User: The target is RPC3, a subunit of RNA polymerase III from the alga Haematococcus lacustris, and the binder is a 66-residue minibinder.

Target sequence: MSSNTVNQWAMRLAYHLIRVYHGDISEKLCMKLASRGRQSLPDLIRASEMPASQVKQALLLLIQHNYVVVYCIKEEEEGQRGPPKPPQYLYEARVAEMLLILRSMELSQSSSCGSCWTMGG

Starting binder: MSYAELERKFDDELYEMQMLFKAGKISKEEQERRFEELIKQVPSEKIKEKLRKKFIGFMHINNYPN

The two are predicted to dock like this:
Amino acid sequence: MSSNTVNQWAMRLAYHLIRVYHGDISEKLCMKLASRGRQSLPDLIRASEMPASQVKQALLLLIQHNYVVVYCIKEEEEGQRGPPKPPQYLYEARVAEMLLILRSMELSQSSSCGSCWTMGG
Amino acid sequence: MSYAELERKFDDELYEMQMLFKAGKISKEEQERRFEELIKQVPSEKIKEKLRKKFIGFMHINNYPN
Repeated sequence: MSSNTVNQWAMRLAYHLIRVYHGDISEKLCMKLASRGRQSLPDLIRASEMPASQVKQALLLLIQHNYVVVYCIKEEEEGQRGPPKPPQYLYEARVAEMLLILRSMELSQSSSCGSCWTMGG
Repeated sequence: MSYAELERKFDDELYEMQMLFKAGKISKEEQERRFEELIKQVPSEKIKEKLRKKFIGFMHINNYPN
């Protein structure tokens, strides 16, 4: 139940800053990833209880800002004879990196994203 | 050029490819080709690998059904 008190406060700050910079949907998605560990996109959509389009947009933004990383896992041991199985994609929130990135954004103040994958243009 | 500016240019190119793909004006294969041309300009293999991971996620999410 109670764990890393310092980490909890750092995590609450990180989530707050994500909400301020990127909105409530991005904060909610980031919290789900941080608490649940590596998640596939279908599992993340299900856990967030948000429309797939909103989850996709928020996840792209989180990846763009390097808060989230993707892992591509191919579990095909014999891909030479049959059709290969599709790769599995898992997403993970990198909490320590998030804190570093968010602190850097606050210090610069002028480093806002001009061409977001899910916004602008 | 700083790493941050390099990443911004990379993100701008991905945005353009996304818009072209939505318009039906670029294939998945051509997006992959453009990405490979873009990262040839990156001198660090460590940075290239980070950008490849971002591209993999970008392609998967954009092709995932709504």

What is the site like?

Model: It is mostly helical, with adjoining strands. The binder's third helix and tail lie against target L41, K56, L60, I63, Y89 and Y91, while its first helix starts out near target W117. All structures and outcomes here are computed predictions, plausible but never checked by measurement.

User: How does the binder edit N66->E alter recognition of the target?

Model: Recognition is predicted to worsen. This tail residue trades a hydrogen bond with target K56 for a salt bridge. Charge pairing may gain little at a chain end, where water competes.

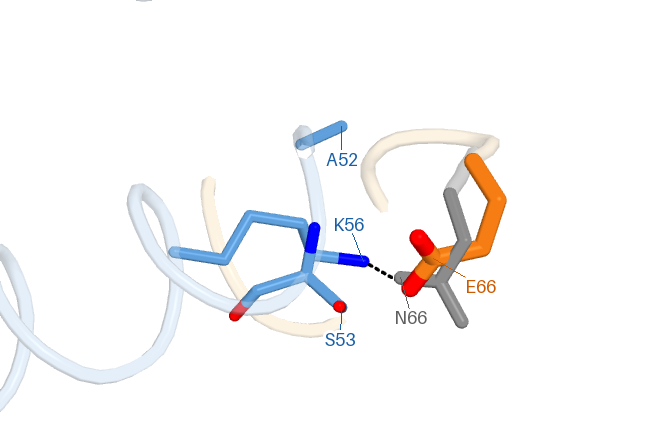
N66->E near target A52, S53 and K56, with the old side chain gray, the new one orange and target residues blue. These views use one predicted model apiece and draw its polar contacts as dashes; the text counts only contacts that most of the models share.

User: What is the expected affinity change for N62->H?

Model: A predicted decrease. In the third helix, asparagine grazes target K56 and L60, while histidine grazes only K56. Binder K54 gains a hydrogen bond to target N66, so the contacts offer no clear cause.

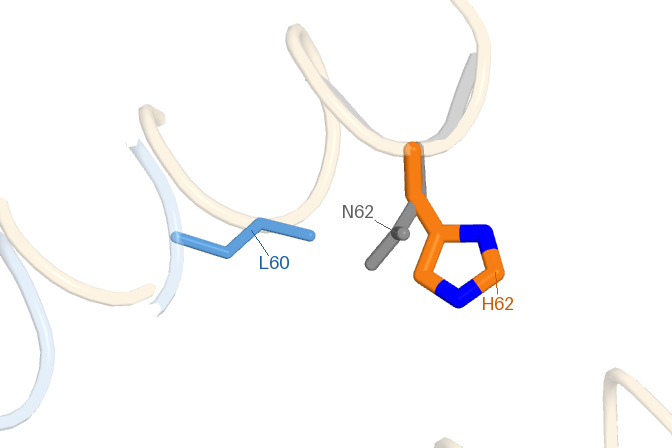
N62->H beside target L60.

User: Does the R8->W variant bind more tightly than the parent sequence, our best so far?

Model: No, less tightly, the model predicts. Neither side chain at this first-helix position makes lasting contact with the target, so the interface leaves the drop unexplained.

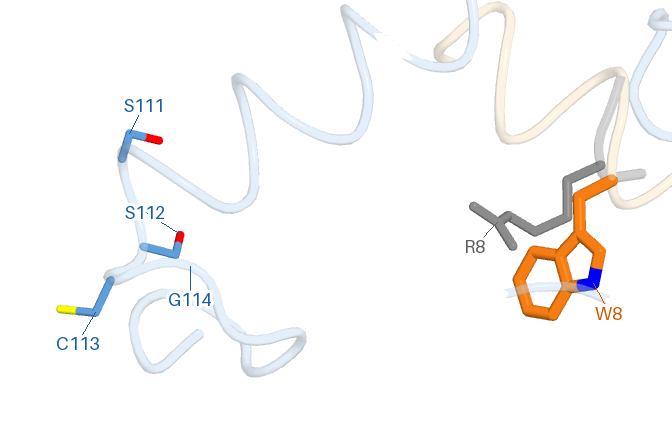
R8->W near target S111 through G114.

User: Hypothetically, would I61->M make binding worse or better?

Model: Much worse, by prediction. In the third helix, isoleucine nestles against target K56, L59, L60 and Y91. Methionine keeps these, adding I63 and a backbone hydrogen bond to K56. More contact need not mean a better fit: this hydrophobic spot may prefer a compact, branched side chain.

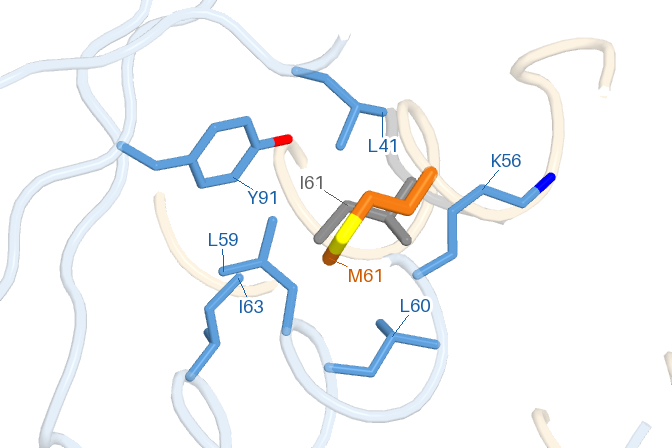
I61->M among target K56, L59, L60, I63 and Y91.

User: How does K54->E affect recognition?

Model: Predicted recognition worsens. This third-helix lysine lies against target I63 and Q64 and hydrogen-bonds to the Q64 backbone. Glutamate keeps only I63, and cannot donate a hydrogen bond to a backbone carbonyl.

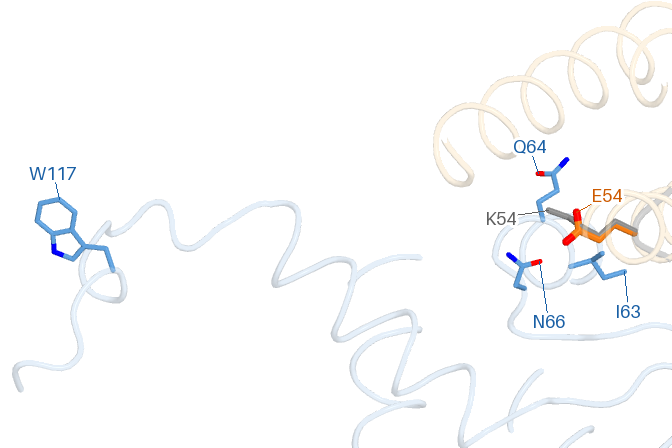
K54->E beside target I63, Q64 and N66.

User: What affinity change is expected for H60->Y?

Model: A large predicted decrease. Histidine, in the third helix, touches target L41, Y89 and Y91 and hydrogen-bonds to Y91. Tyrosine loses Y91 altogether, perhaps because it is too long to place its polar group there. Binder I61 gains target L41, but binder E7 loses its hydrogen bond to target N66.

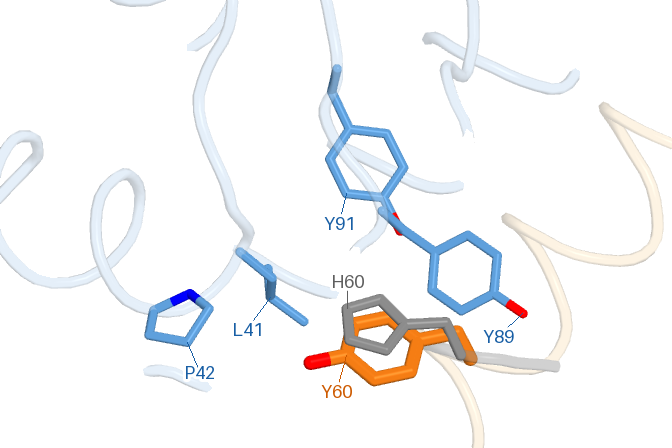
H60->Y among target L41, Y89 and Y91.

User: Does K50->Y bind more tightly than the parent sequence?

Model: No, it is predicted to bind far less tightly. This third-helix lysine only brushes target N66. Tyrosine rests against that residue and hydrogen-bonds to it, while binder E7 loses its own bond there. The ring may displace a useful partner, though that hardly explains so large a drop.

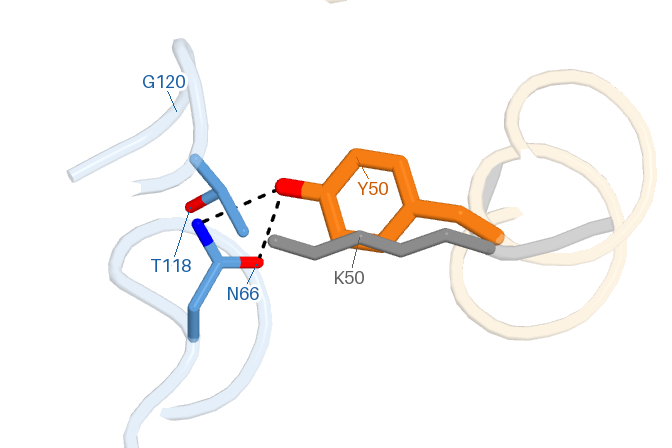
K50->Y next to target N66.

User: Would K54->Y make binding worse or better?

Model: Worse, in the model. Tyrosine touches target L60, I63, Q64 and C116 but lacks lysine's bond to the Q64 backbone. The binder shifts, bringing its Y3, L6 and E7 onto target W117. Meanwhile binder Y64 leaves target I45, and binder E7 and N66 lose their hydrogen bonds.

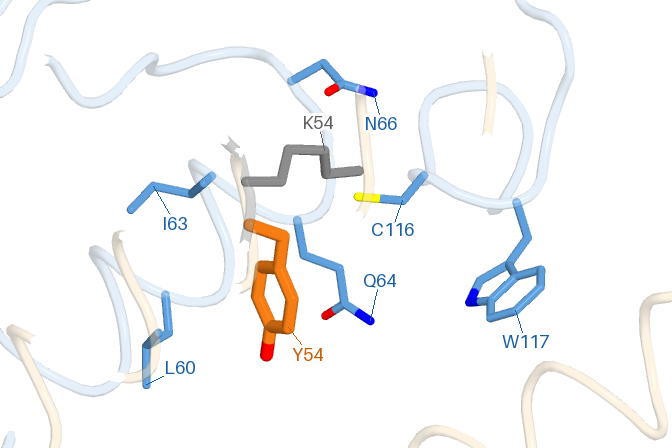
K54->Y with target L60, I63, Q64, C116 and W117.

User: How does Y15->W alter recognition?

Model: Recognition is predicted to improve, and this design becomes the parent sequence. In the first helix, tyrosine touches target W117 and hydrogen-bonds to the G120 backbone. Tryptophan instead lies against target Q57, L60, L61 and Q64. Its broad ring probably finds firmer hydrophobic support on that helix than near the chain's end.

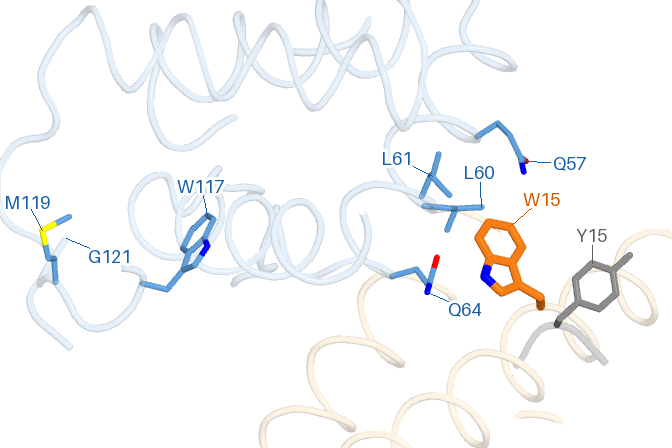
Y15->W with target Q57, L60, L61, Q64 and W117.

User: What is the expected affinity change for K22->Q?

Model: A computed decrease. Both side chains at this first-helix position only skim target Q57. Lysine's reach or charge may matter, but the contacts do not settle it.

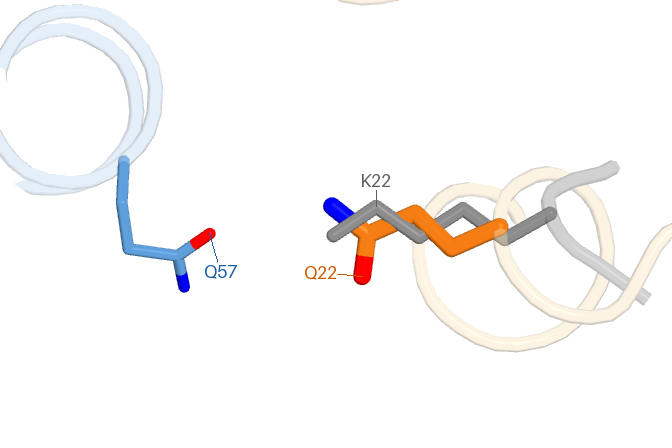
K22->Q near target Q57.

User: Does F55->N bind more tightly than the parent sequence?

Model: Yes, more tightly by prediction, so the parent sequence now carries both W15 and N55. Neither residue at this third-helix position steadily touches the target, suggesting an indirect effect. Binder D11 gains a backbone hydrogen bond to target Q64, binder K22 bonds to target Q57, and binder I56 reaches target C72. Binder D11 and K54 give up their packing against Q64. Removing the ring may let the helices settle differently.

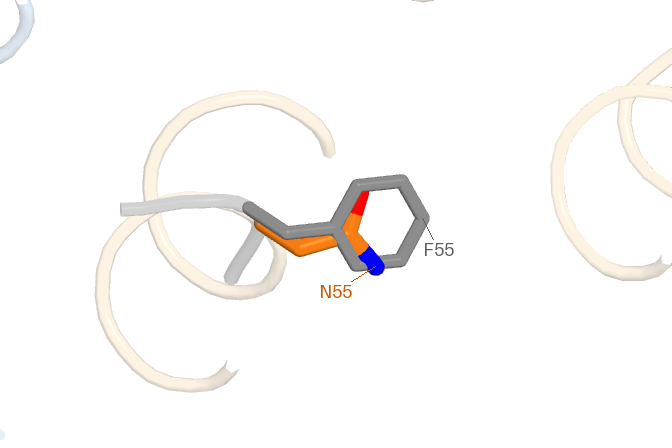
F55->N, with no target residue close enough to draw.

User: Hypothetically, would Y64->R weaken or strengthen binding?

Model: It is predicted to weaken it greatly. This tail tyrosine sits against target L41, P42, I45 and K56, with a backbone hydrogen bond to K56. With arginine, no reliable placement of the binder emerges, so its contacts are unknown. A positive charge plausibly suits neither the hydrophobic patch nor the target's lysine.

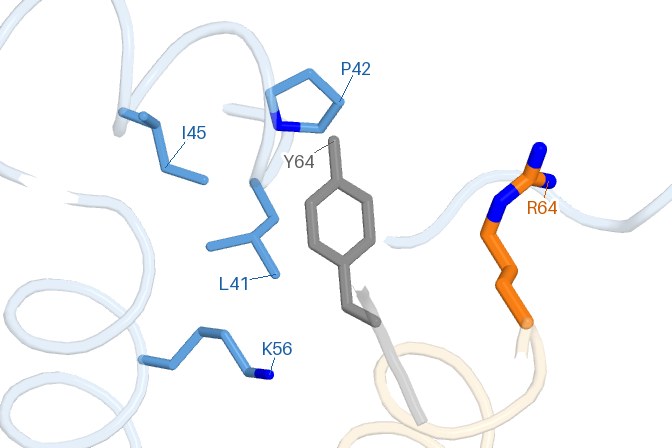
Y64->R laid onto the parent sequence's pose, with target L41, P42, I45 and K56.

User: What does K54->Q do to recognition?

Model: Modelled recognition worsens sharply. In the current parent sequence, lysine touches target I63 and hydrogen-bonds to both target N66 and the Q64 backbone. Glutamine keeps I63 but bonds to that residue's backbone instead. The pose shifts, binder D11 loses its bond to target Q64, and binder W15 leaves target L60 and L61. A shorter, neutral donor seems a poor substitute.

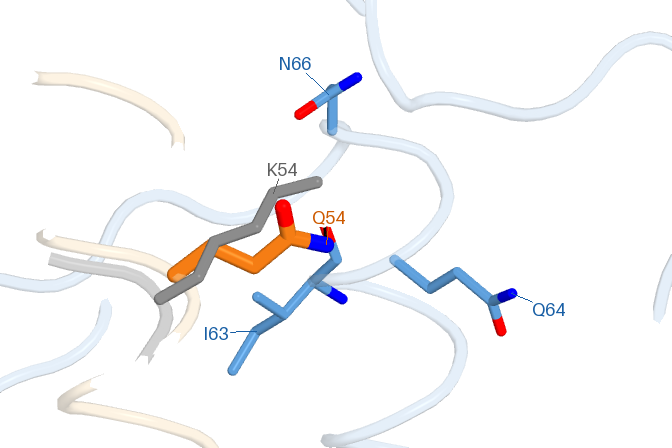
K54->Q beside target I63, Q64 and N66.

User: What affinity change is expected for K54->L?

Model: A large predicted decrease. Leucine preserves the contact with target I63 but can make neither of lysine's hydrogen bonds. Binder D11 also loses its bond to target Q64, and binder I56 leaves target C72.

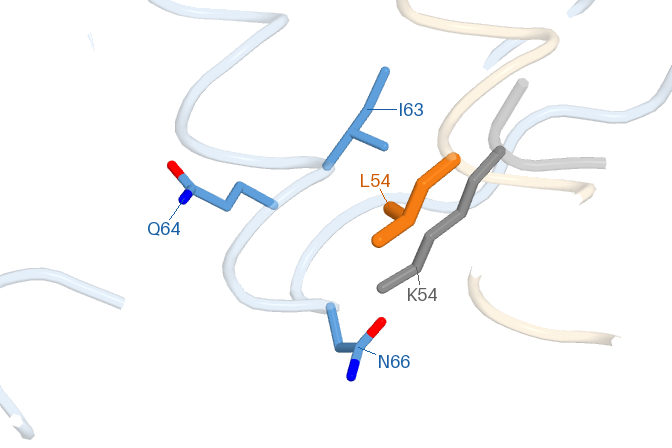
K54->L beside target I63, Q64 and N66.

User: Does K54->F bind more tightly than the parent sequence?

Model: No, far less tightly in the prediction. Phenylalanine covers target I63 and Q64 without either hydrogen bond. Binder I56 gains target V70, but binder D11 loses its Q64 bond and binder W15 leaves target L61 and Q64. Packing apparently cannot replace lysine's charged tip.

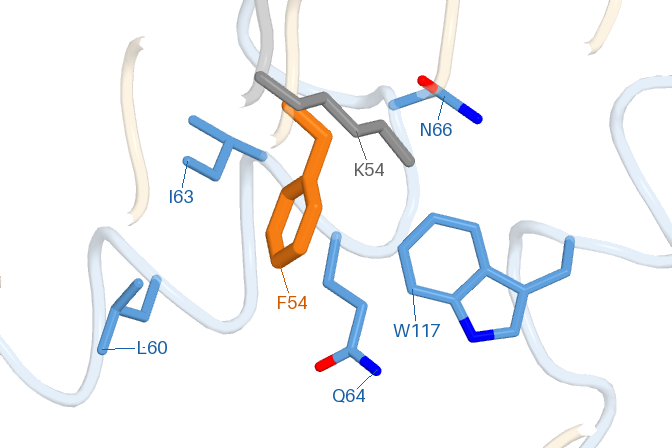
K54->F with target L60, I63, Q64 and N66.

User: Would H60->F make binding worse or better?

Model: Worse, as modelled. Like tyrosine, phenylalanine keeps target L41 and Y89 but loses Y91 and its hydrogen bond. Binder I56 also leaves target C72. Both replacements suggest that histidine's small, polar ring is what fits here.

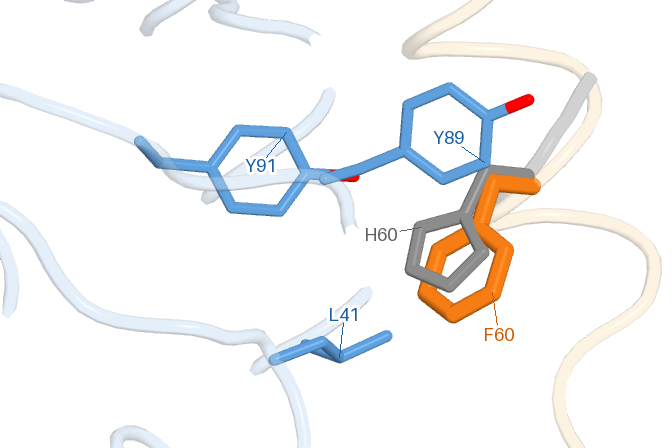
H60->F among target L41, Y89 and Y91.

User: How does Y64->F alter recognition?

Model: Predicted recognition is about unchanged, and the parent sequence stays. Phenylalanine retains target L41, P42, I45 and K56, along with the backbone hydrogen bond. The ring seems to do the work, with the hydroxyl dispensable.

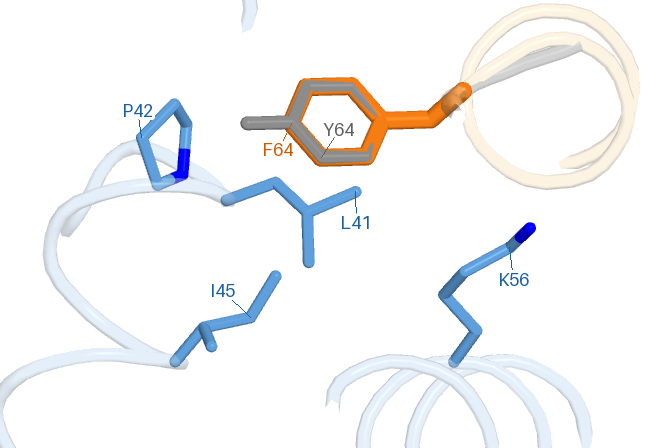
Y64->F against target L41, P42, I45 and K56.

User: What is the expected affinity change for Q18->F?

Model: A large computed decrease. This first-helix glutamine has no persistent target contact. Phenylalanine reaches target L60, but the binder adopts a different pose. The ring may crowd a surface that binder W15 and I61 already use.

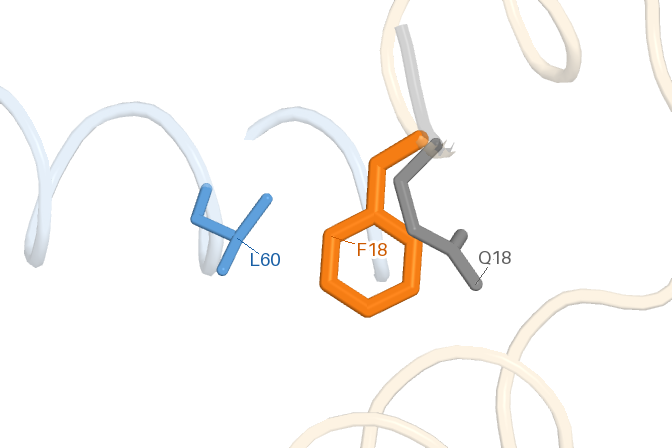
Q18->F near target L60, with the old binder laid onto the new pose.

User: Which design is best overall?

Model: The one carrying Y15->W and F55->N. It is predicted to bind far better than the starting binder, and its interface is modelled with confidence.

Final sequence: MSYAELERKFDDELWEMQMLFKAGKISKEEQERRFEELIKQVPSEKIKEKLRKKNIGFMHINNYPN

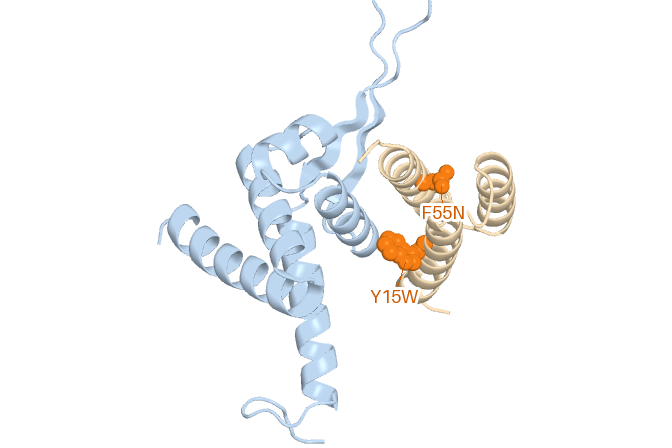
The final complex, with the target pale blue, the binder pale orange and the changed side chains as orange spheres.

User: What does this target want from a binder?

Model: The predictions favor hydrophobic side chains shaped to each patch: tryptophan at binder position 15 against target L60, L61 and Q64, isoleucine at 61 against target L59, L60 and Y91, and tyrosine or phenylalanine at 64 against target L41, P42 and I45. Binder I56 and F58 add packing, though no edit tests them.

They also favor specific hydrogen bonds: lysine at binder position 54 to target N66 and the Q64 backbone, histidine at 60 to target Y91, lysine at 22 to target Q57, and asparagine at 66 to target K56. Away from direct contact, asparagine is preferred to phenylalanine at 55.

On the binder, they argue against replacing K54 or H60, methionine at 61, arginine at 64, histidine at 62, and the aromatic rings tried at 8, 18 and 50. Extra contacts often come with weaker predicted binding, particularly when they disturb the pose or existing hydrogen bonds.